A binder to this site on the DUF2288 domain-containing protein from Gammaproteobacteria has to cover a nonpolar patch of proline, tryptophan and valine, meet the backbone of a strand, and accommodate the charged side chains of the surrounding helices. The binder here is a nanobody, examined as a ranked series of variants. All structures are computed, and every effect on binding is a prediction that no experiment has checked.

Target sequence: MNDTAAELRARLNAETGPISWPELERHFARGVVVHVAPELDLVEVAARMVEDDRDSISAWMDAGQLGPATDAQARDWQTRRPDFWAVVAAPWVVIQEKSAG

Starting nanobody: QVQLVESGGALVQPGGSLRLSCAASGFTFSSYLMMWYRQAPGKEREWVAAISRGGDLITYEDSVKGRFTISRDDARNTVYLQMNSLKPEDTAVYYCAAILVRAATLRAADYDIDHWGQGTQVTVSS

Co-folded model of the target and the binder:
């Protein structure tokens, strides 16, 4: 049974929450962290992943706006310790750095 | 009847290569995200790799990055794991798994795998 598009987005929004790097690090080590660029809407991206909107996902990946978190990113996060928003589109933990100010 | 059947497991020398296949039937394969897991003797089953529907998003566990490649052929209802530069620590039973991507919580217990294969043994030993 599939949710309506509105129900899915509402659930994803309700399940979106903060995560700190120490907690996120465990998921990164498992290889399940996917990073979303600041100009995108985290909940919409997660919804499109659940909906399997391949055109949107492919376009975002080609533009460098969406992708698996890299070792370089993890090293940067270890140093800066930014705050993140996170939502799960299983099996992936989808994250976005919180904006400064 | 849903089935996932792995094949290609073998005994190989360190540094060798194997290609695992997982043939699917009884469900709409192209609608599922596919994964590989492995379980070494006396250890818990661990996630190895995932490939999205259509193959656009691929992720790997750290210890296999650069050595293993997951791929899929939706026309043949098959997911593959190409394993290069094999090491003794890669010795395990390898399972394929299928999941519909879904909203979940950050707790690991909040999502279940929809379909599991029966496994194929890979042994890396001189």
């Amino acid at each position: 049974m599939n949710d309506t598009a509105a129900e899915l987005r509402a659930r994803l929004n309700a399940e979106t929450g903060p995560i700190s790097w120490p907690e996120l690090e465990r998921h990164f080590a498992r290889g399940v962290v996917v990073h979303v660029a600041p100009e995108l809407d985290l909940v919409e991206v997660a919804a499109r992943m659940v909906e399997d909107d391949r055109d949107s996902i492919s376009a975002w990946m080609d533009a460098g706006q969406l992708g698996p978190a890299t070792d370089a990113q993890a090293r940067d996060w270890q140093t800066r310790r930014p705050d993140f928003w996170a939502v799960v589109a299983a099996p992936w933990v989808v994250i976005q750095e919180k904006s400064a100010g | 009847q849903v089935q996932l059947v792995e094949s290609g497991g073998a005994l190989v020398q360190p540094g060798g290569s194997l290609r695992l296949s997982c043939a699917a039937s009884g469900f709409t394969f192209s609608s599922y995200l596919m994964m590989w897991y492995r379980q070494a003797p006396g250890k818990e089953r661990e996630w190895v790799a995932a490939i999205s529907r259509g193959g656009d998003l691929i992720t790997y566990e750290d210890s296999v990055k650069g050595r293993f490649t997951i791929s899929r052929d939706d026309a043949r209802n098959t997911v593959y794991l190409q394993m290069n530069s094999l090491k003794p620590e890669d010795t395990a039973v390898y399972y394929c798994a299928a999941i519909l991507v879904r909203a979940a919580t950050l707790r690991a217990a909040d999502y279940d795998i929809d379909h599991w294969g029966q496994g194929t043994q890979v042994t890396v030993s001189s």

Numbering is sequential along each chain, not an antibody scheme. In the starting model, the binder's CDR3 makes backbone hydrogen bonds to target Val88 and Ala90, CDR1 rests against target Pro91 and Trp92, and CDR2 reaches from Trp92 toward target Asp52. Each variant is built on and compared with the template, the best design so far.

The binder substitution Ala104→Gly, in CDR3, scores level with the template and is not kept. Glycine gives up alanine's packing against target Val88 but retains the backbone hydrogen bond to it, while binder Thr105 gains contact with target Glu15. The methyl group appears dispensable.

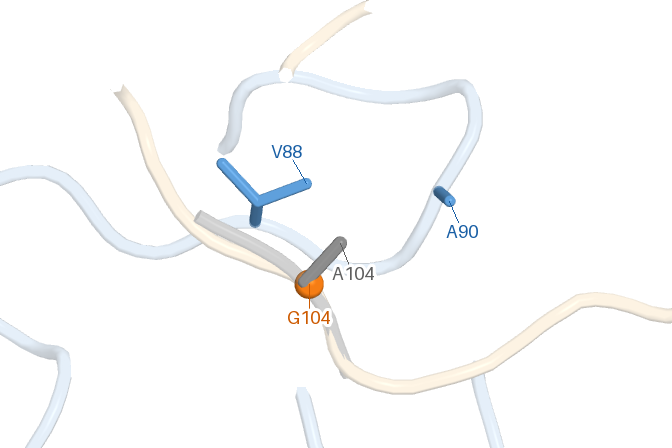
Ala104→Gly beside target Val88 and Ala90, with the old side chain in gray, the new residue in orange and target residues in blue. Each close-up shows one of several predicted models, with close polar atoms joined by dashes; the discussion ignores those that don't recur across predictions.

Gly54→Glu, in CDR2, underperforms in silico. The glycine only grazes target Arg54, and although glutamate might be expected to pair with that arginine, the variant cannot be placed reliably on the target. The contacts therefore leave the loss unexplained.

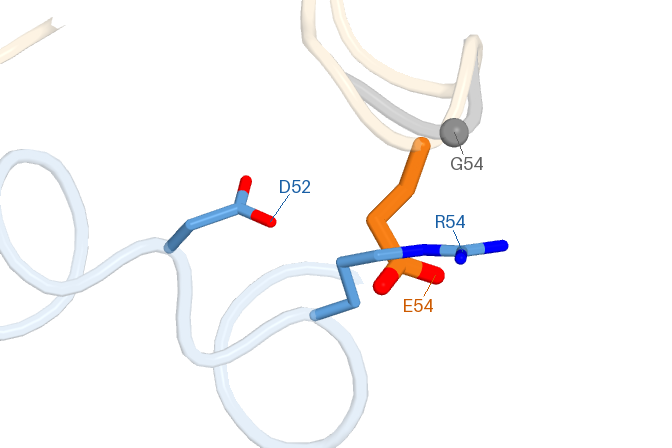
Gly54→Glu, superimposed on the template's pose, near target Asp52 and Arg54.

With Leu57→Thr + Arg102→Val, the modelled interface deteriorates sharply. In the template, CDR2 Leu57 lies among target Val34, Met61, Pro68 and Trp92, and CDR3 Arg102 pairs its backbone with that of target Ala90. The variant has no dependable pose. A shorter, polar threonine may fill the nonpolar patch poorly, and valine may disturb the loop, but this pair cannot separate the two effects.

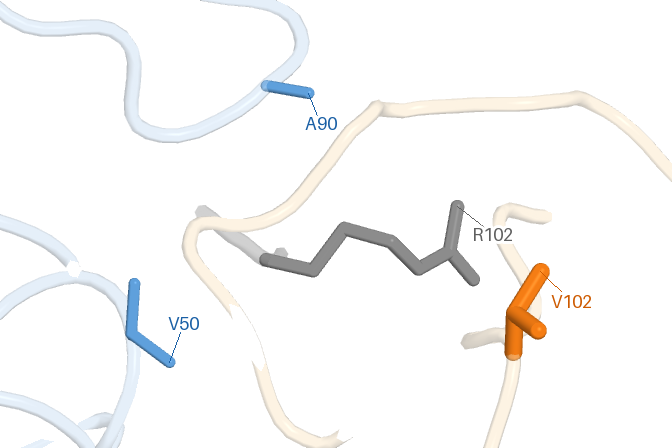
Arg102→Val, overlaid on the template's pose, with target Val50 and Ala90.

Arg53→Asn, in CDR2, scores far above the template and replaces it. Arginine's salt bridge to target Asp52 gives way to a hydrogen bond, and the backbones of binder Asn53 and Ser30 both bond to target Arg54. Further off, binder Thr59 switches its hydrogen bond from target Trp92 to the backbone of Gly31, and some framework packing is lost. A short, neutral side chain plausibly lets the loops settle better beside the target's arginine, which may be worth more than a salt bridge.

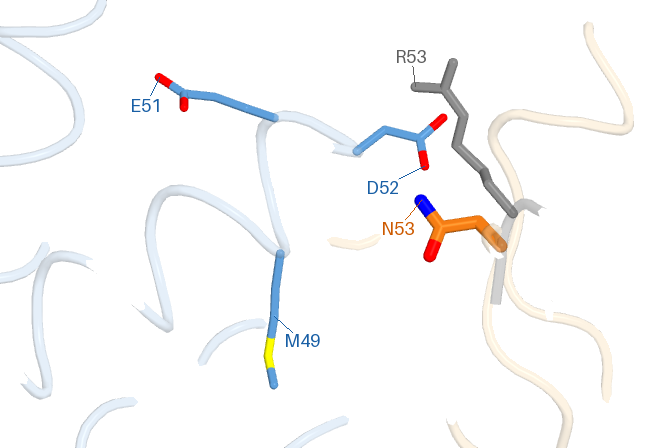
Arg53→Asn with target Met49, Glu51 and Asp52.

On this template, Arg102→Ile underperforms by a wide margin in silico. Arginine's contact is its backbone hydrogen bond to target Ala90, and with isoleucine no reliable pose emerges. Isoleucine and the earlier valine both branch at the beta carbon and both remove a charge, so either feature could upset the loop. A residue that touches the target through its backbone can still depend on its side chain.

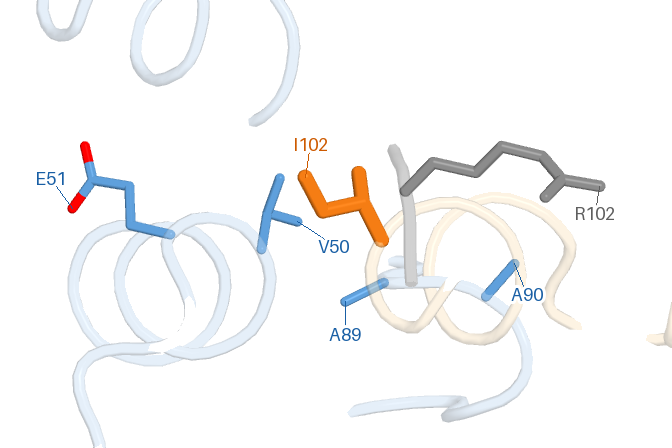
Arg102→Ile, placed on the template's pose, near target Val50, Glu51, Ala89 and Ala90.

Leu33→Ala + Ala104→Gly improves the modelled interface, and both substitutions are carried forward. In CDR1, alanine keeps leucine's contact with target Pro91 but leaves Trp92, which binder Ser52 now touches. Gly104 retains its backbone bond to target Val88, binder Leu106 shifts from Val88 to target Gly17 and Ala86, and binder Val101 loses some packing. Since Gly104 alone makes no difference on the starting design, extra room at position 33 is a plausible cause, though Ala33 is not tested by itself.

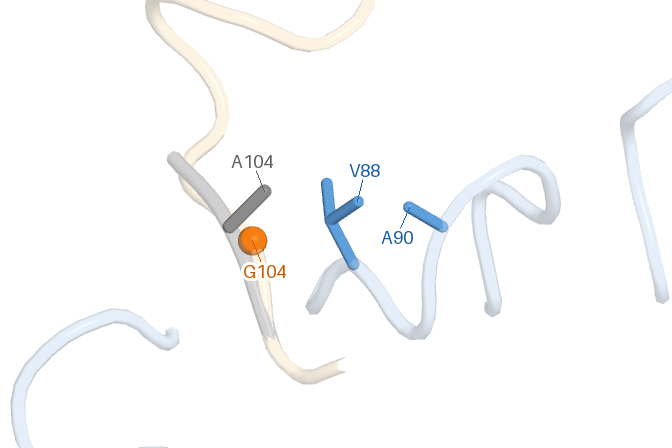
Ala104→Gly in the paired variant, with target Val88 and Ala90.

Ala33→Asp scores far below the new template. Alanine sits against the ring of target Pro91, whereas the aspartate variant yields no trustworthy placement. The likely cost is that of stripping water from a carboxylate beside a nonpolar surface that offers it no partner.

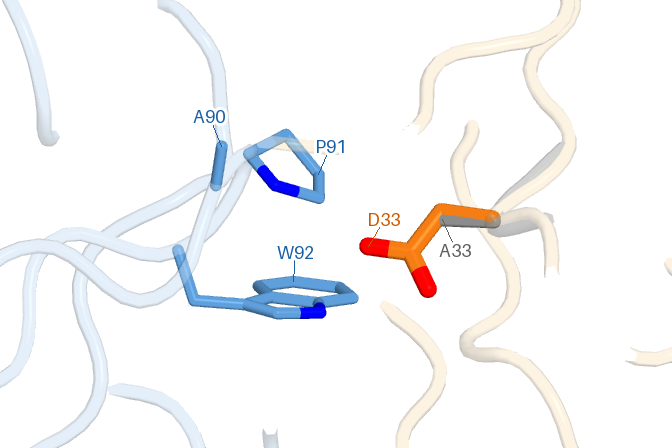
Ala33→Asp, superimposed on the template's pose, beside target Ala90, Pro91 and Trp92.

Asp56→Leu, in CDR2, outperforms the template in silico and is adopted. Aspartate only skims the target helix carrying Arg54, Ile57, Ser58 and Met61, while leucine lies against the first three. Binder Val101 and Ala103 regain contact with target Val50 and Arg11, respectively. Nonpolar cover for this helix seems to outweigh the loss of binder Asn53's hydrogen bonds and of binder Leu57's contact with target Val34.

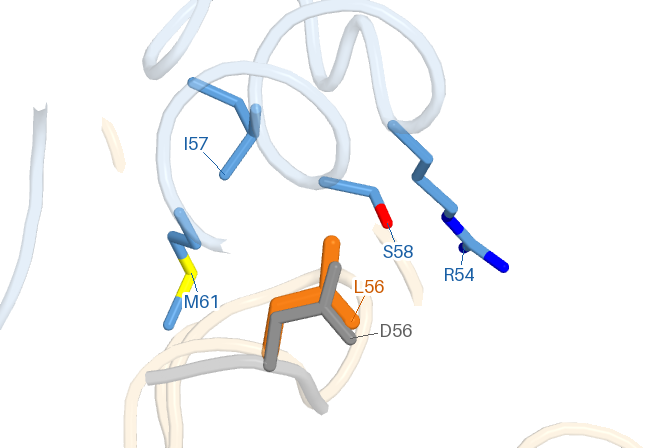
Asp56→Leu with target Arg54, Ile57, Ser58 and Met61.

Under Asn53→Tyr, the modelled interface deteriorates severely. Asparagine simply rests against target Asp52, whereas tyrosine contacts both Met49 and Asp52 and hydrogen-bonds to their backbones. Binder Tyr111 also gains contacts with target Ala90 and Pro91. These additions do not explain the decline, but the result agrees with the arginine comparison in suggesting that position 53 suits a compact residue.

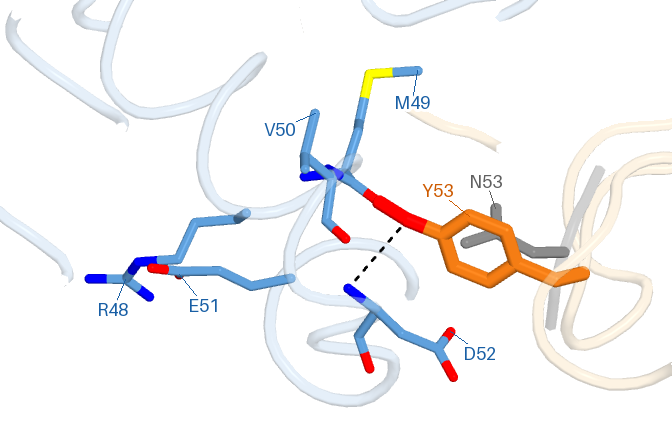
Asn53→Tyr alongside the target stretch from Arg48 to Asp52.

Asn53→Arg + Ala103→Gly scores below the template. Arginine recovers the salt bridge to target Asp52 and bonds to the backbone of Val50. In CDR3, glycine loses alanine's packing against target Arg11 and Leu12, leaving only glancing contacts. Bulk at position 53 and a missing methyl group at 103 could both contribute.

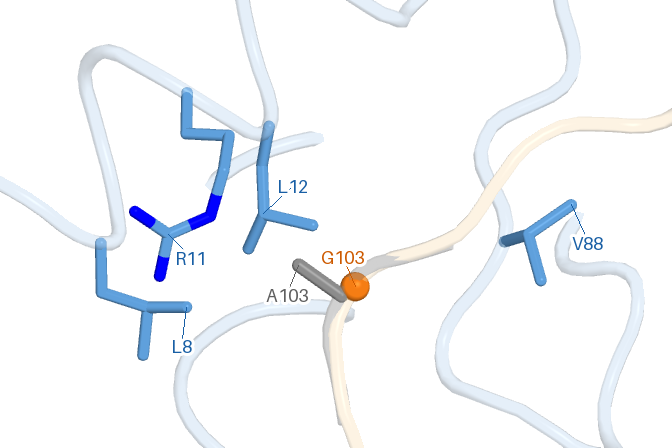
Ala103→Gly with target Leu8, Arg11, Leu12 and Val88.

Thr105→Tyr, in CDR3, leaves the modelled interface about as good as before, so the template stands. Both side chains lean on target Glu15, and the larger ring finds no additional partner.

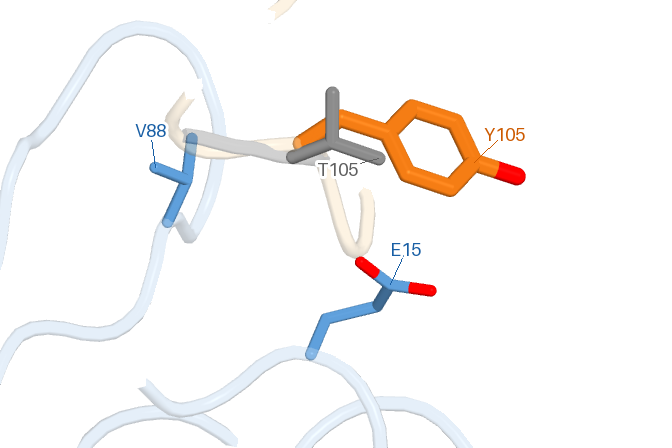
Thr105→Tyr near target Glu15 and Val88.

Thr59→Gln, in CDR2, underperforms heavily in silico. Glutamine preserves the packing against target Gly31 and Pro68 but loses threonine's hydrogen bond to the Gly31 backbone. The short hydroxyl-bearing side chain probably supplies a geometry that a longer, flexible amide cannot reproduce, even though both are polar.

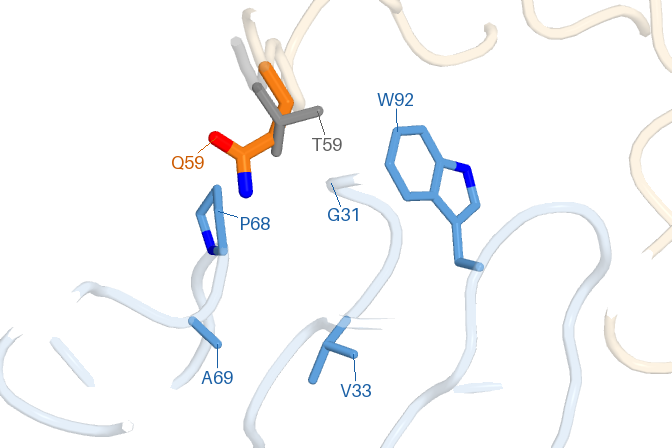
Thr59→Gln among target Gly31, Val33, Pro68, Ala69 and Trp92.

The pair Ala33→Phe + Asn53→Arg scores far below the template. Phenylalanine reaches target Trp92 as well as Pro91, and arginine again forms its salt bridge with target Asp52. However, binder Met35 loses contact with Pro91, and binder Ala103 with target Arg11. Crowding around the proline is a reasonable inference, but arginine is already disfavored at position 53, so the loss cannot be assigned to the ring alone.

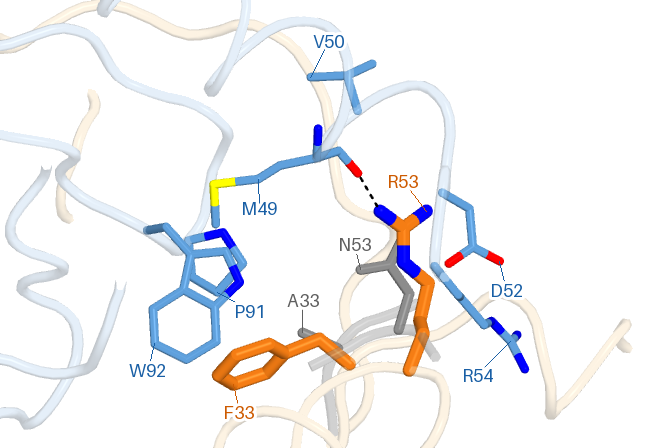
Ala33→Phe + Asn53→Arg with target Met49, Val50, Asp52, Arg54, Pro91 and Trp92.

Leu106→Glu, in CDR3, performs on a par with the template in silico and is not retained. Leucine's packing against target Gly17, Ala86 and Val88 gives way to faint contact with Glu15 and Val88, and binder Thr105 leaves Glu15. Binder Arg107 meanwhile meets target Gly17 and Pro18 and bonds to the latter's backbone, which may compensate.

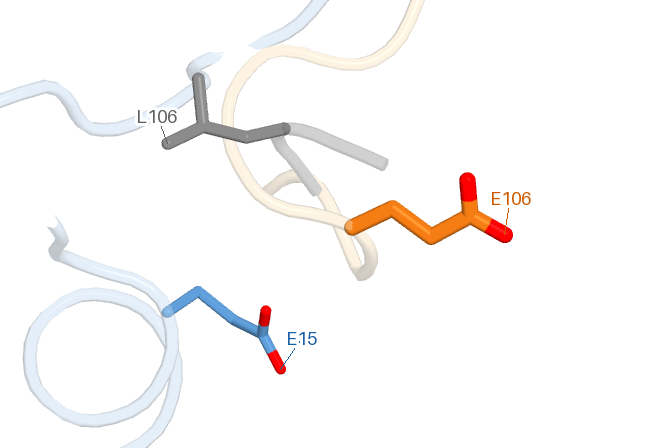
Leu106→Glu near target Glu15, with the template overlaid on the variant's pose.

Gly104→Tyr scores about the same as the template, which keeps its glycine. The backbone bond to target Val88 persists and the ring adds packing against Val88 and Ala90, while binder Thr105 loses target Glu15. Alanine, glycine and tyrosine all make this bond, suggesting that the backbone matters more here than side-chain size.

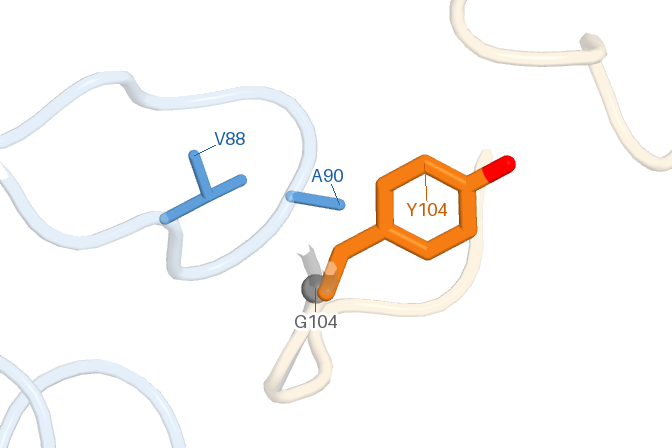
Gly104→Tyr beside target Val88 and Ala90.

With Ile99→Leu, in CDR3, the modelled interface deteriorates. Leucine keeps isoleucine's contact with target Pro91 and adds Ala90, but binder Met35 no longer touches the proline. Moving the branch point of the side chain may disturb how these neighbors share the ring.

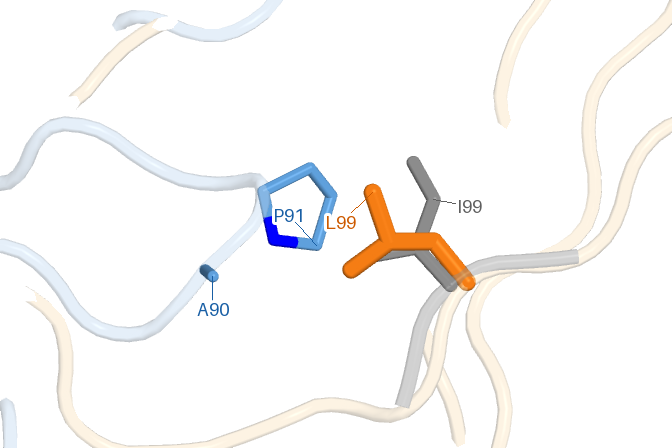
Ile99→Leu with target Ala90 and Pro91.

The best design overall carries Leu33→Ala + Arg53→Asn + Asp56→Leu + Ala104→Gly. It scores far above the starting nanobody, and its interface is predicted with confidence.

Final sequence: QVQLVESGGALVQPGGSLRLSCAASGFTFSSYAMMWYRQAPGKEREWVAAISNGGLLITYEDSVKGRFTISRDDARNTVYLQMNSLKPEDTAVYYCAAILVRAGTLRAADYDIDHWGQGTQVTVSS

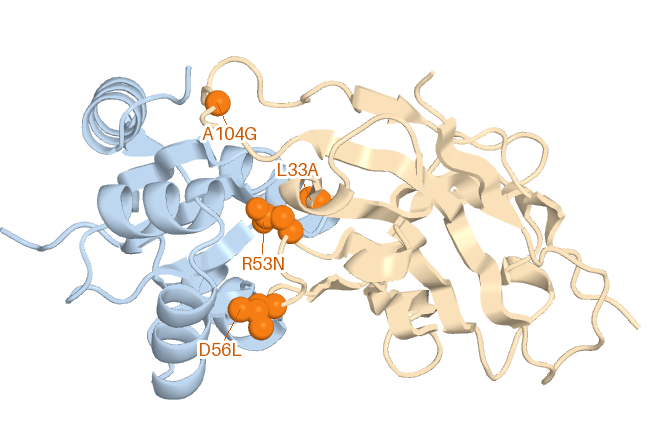
The whole final complex, with the target in pale blue, the binder in pale orange and the side chains that differ from the start as orange spheres.

The predictions favor a closely fitted nonpolar surface around target Pro91, formed by a small binder residue such as Ala33 together with Met35, Ile99 and Tyr111. In CDR2 they favor a compact, neutral Asn53 beside target Asp52, glycine at 54, leucine at 56 against the target helix, and threonine at 59 to bond with the backbone of target Gly31. Binder Leu57 covers target Met61, Pro68 and Trp92, and binder Ala103 meets target Arg11 and Leu12. Both look worth keeping, although each is changed only in a pair.

CDR3 should preserve its backbone bonds to target Val88 and Ala90, with arginine preferred at binder position 102, while positions 104 to 106 tolerate the substitutions tried. The final model also has salt bridges that no substitution probes: binder Lys65 with target Asp71, binder Asp74 with target Arg54, and binder Asp110 with target Arg26 and Arg30. On the binder, the predictions disfavor acidic residues at 33 and 54, large residues at 53, glutamine at 59, leucine at 99 and beta-branched nonpolar residues at 102. Added contacts alone are a poor guide to predicted binding at this site.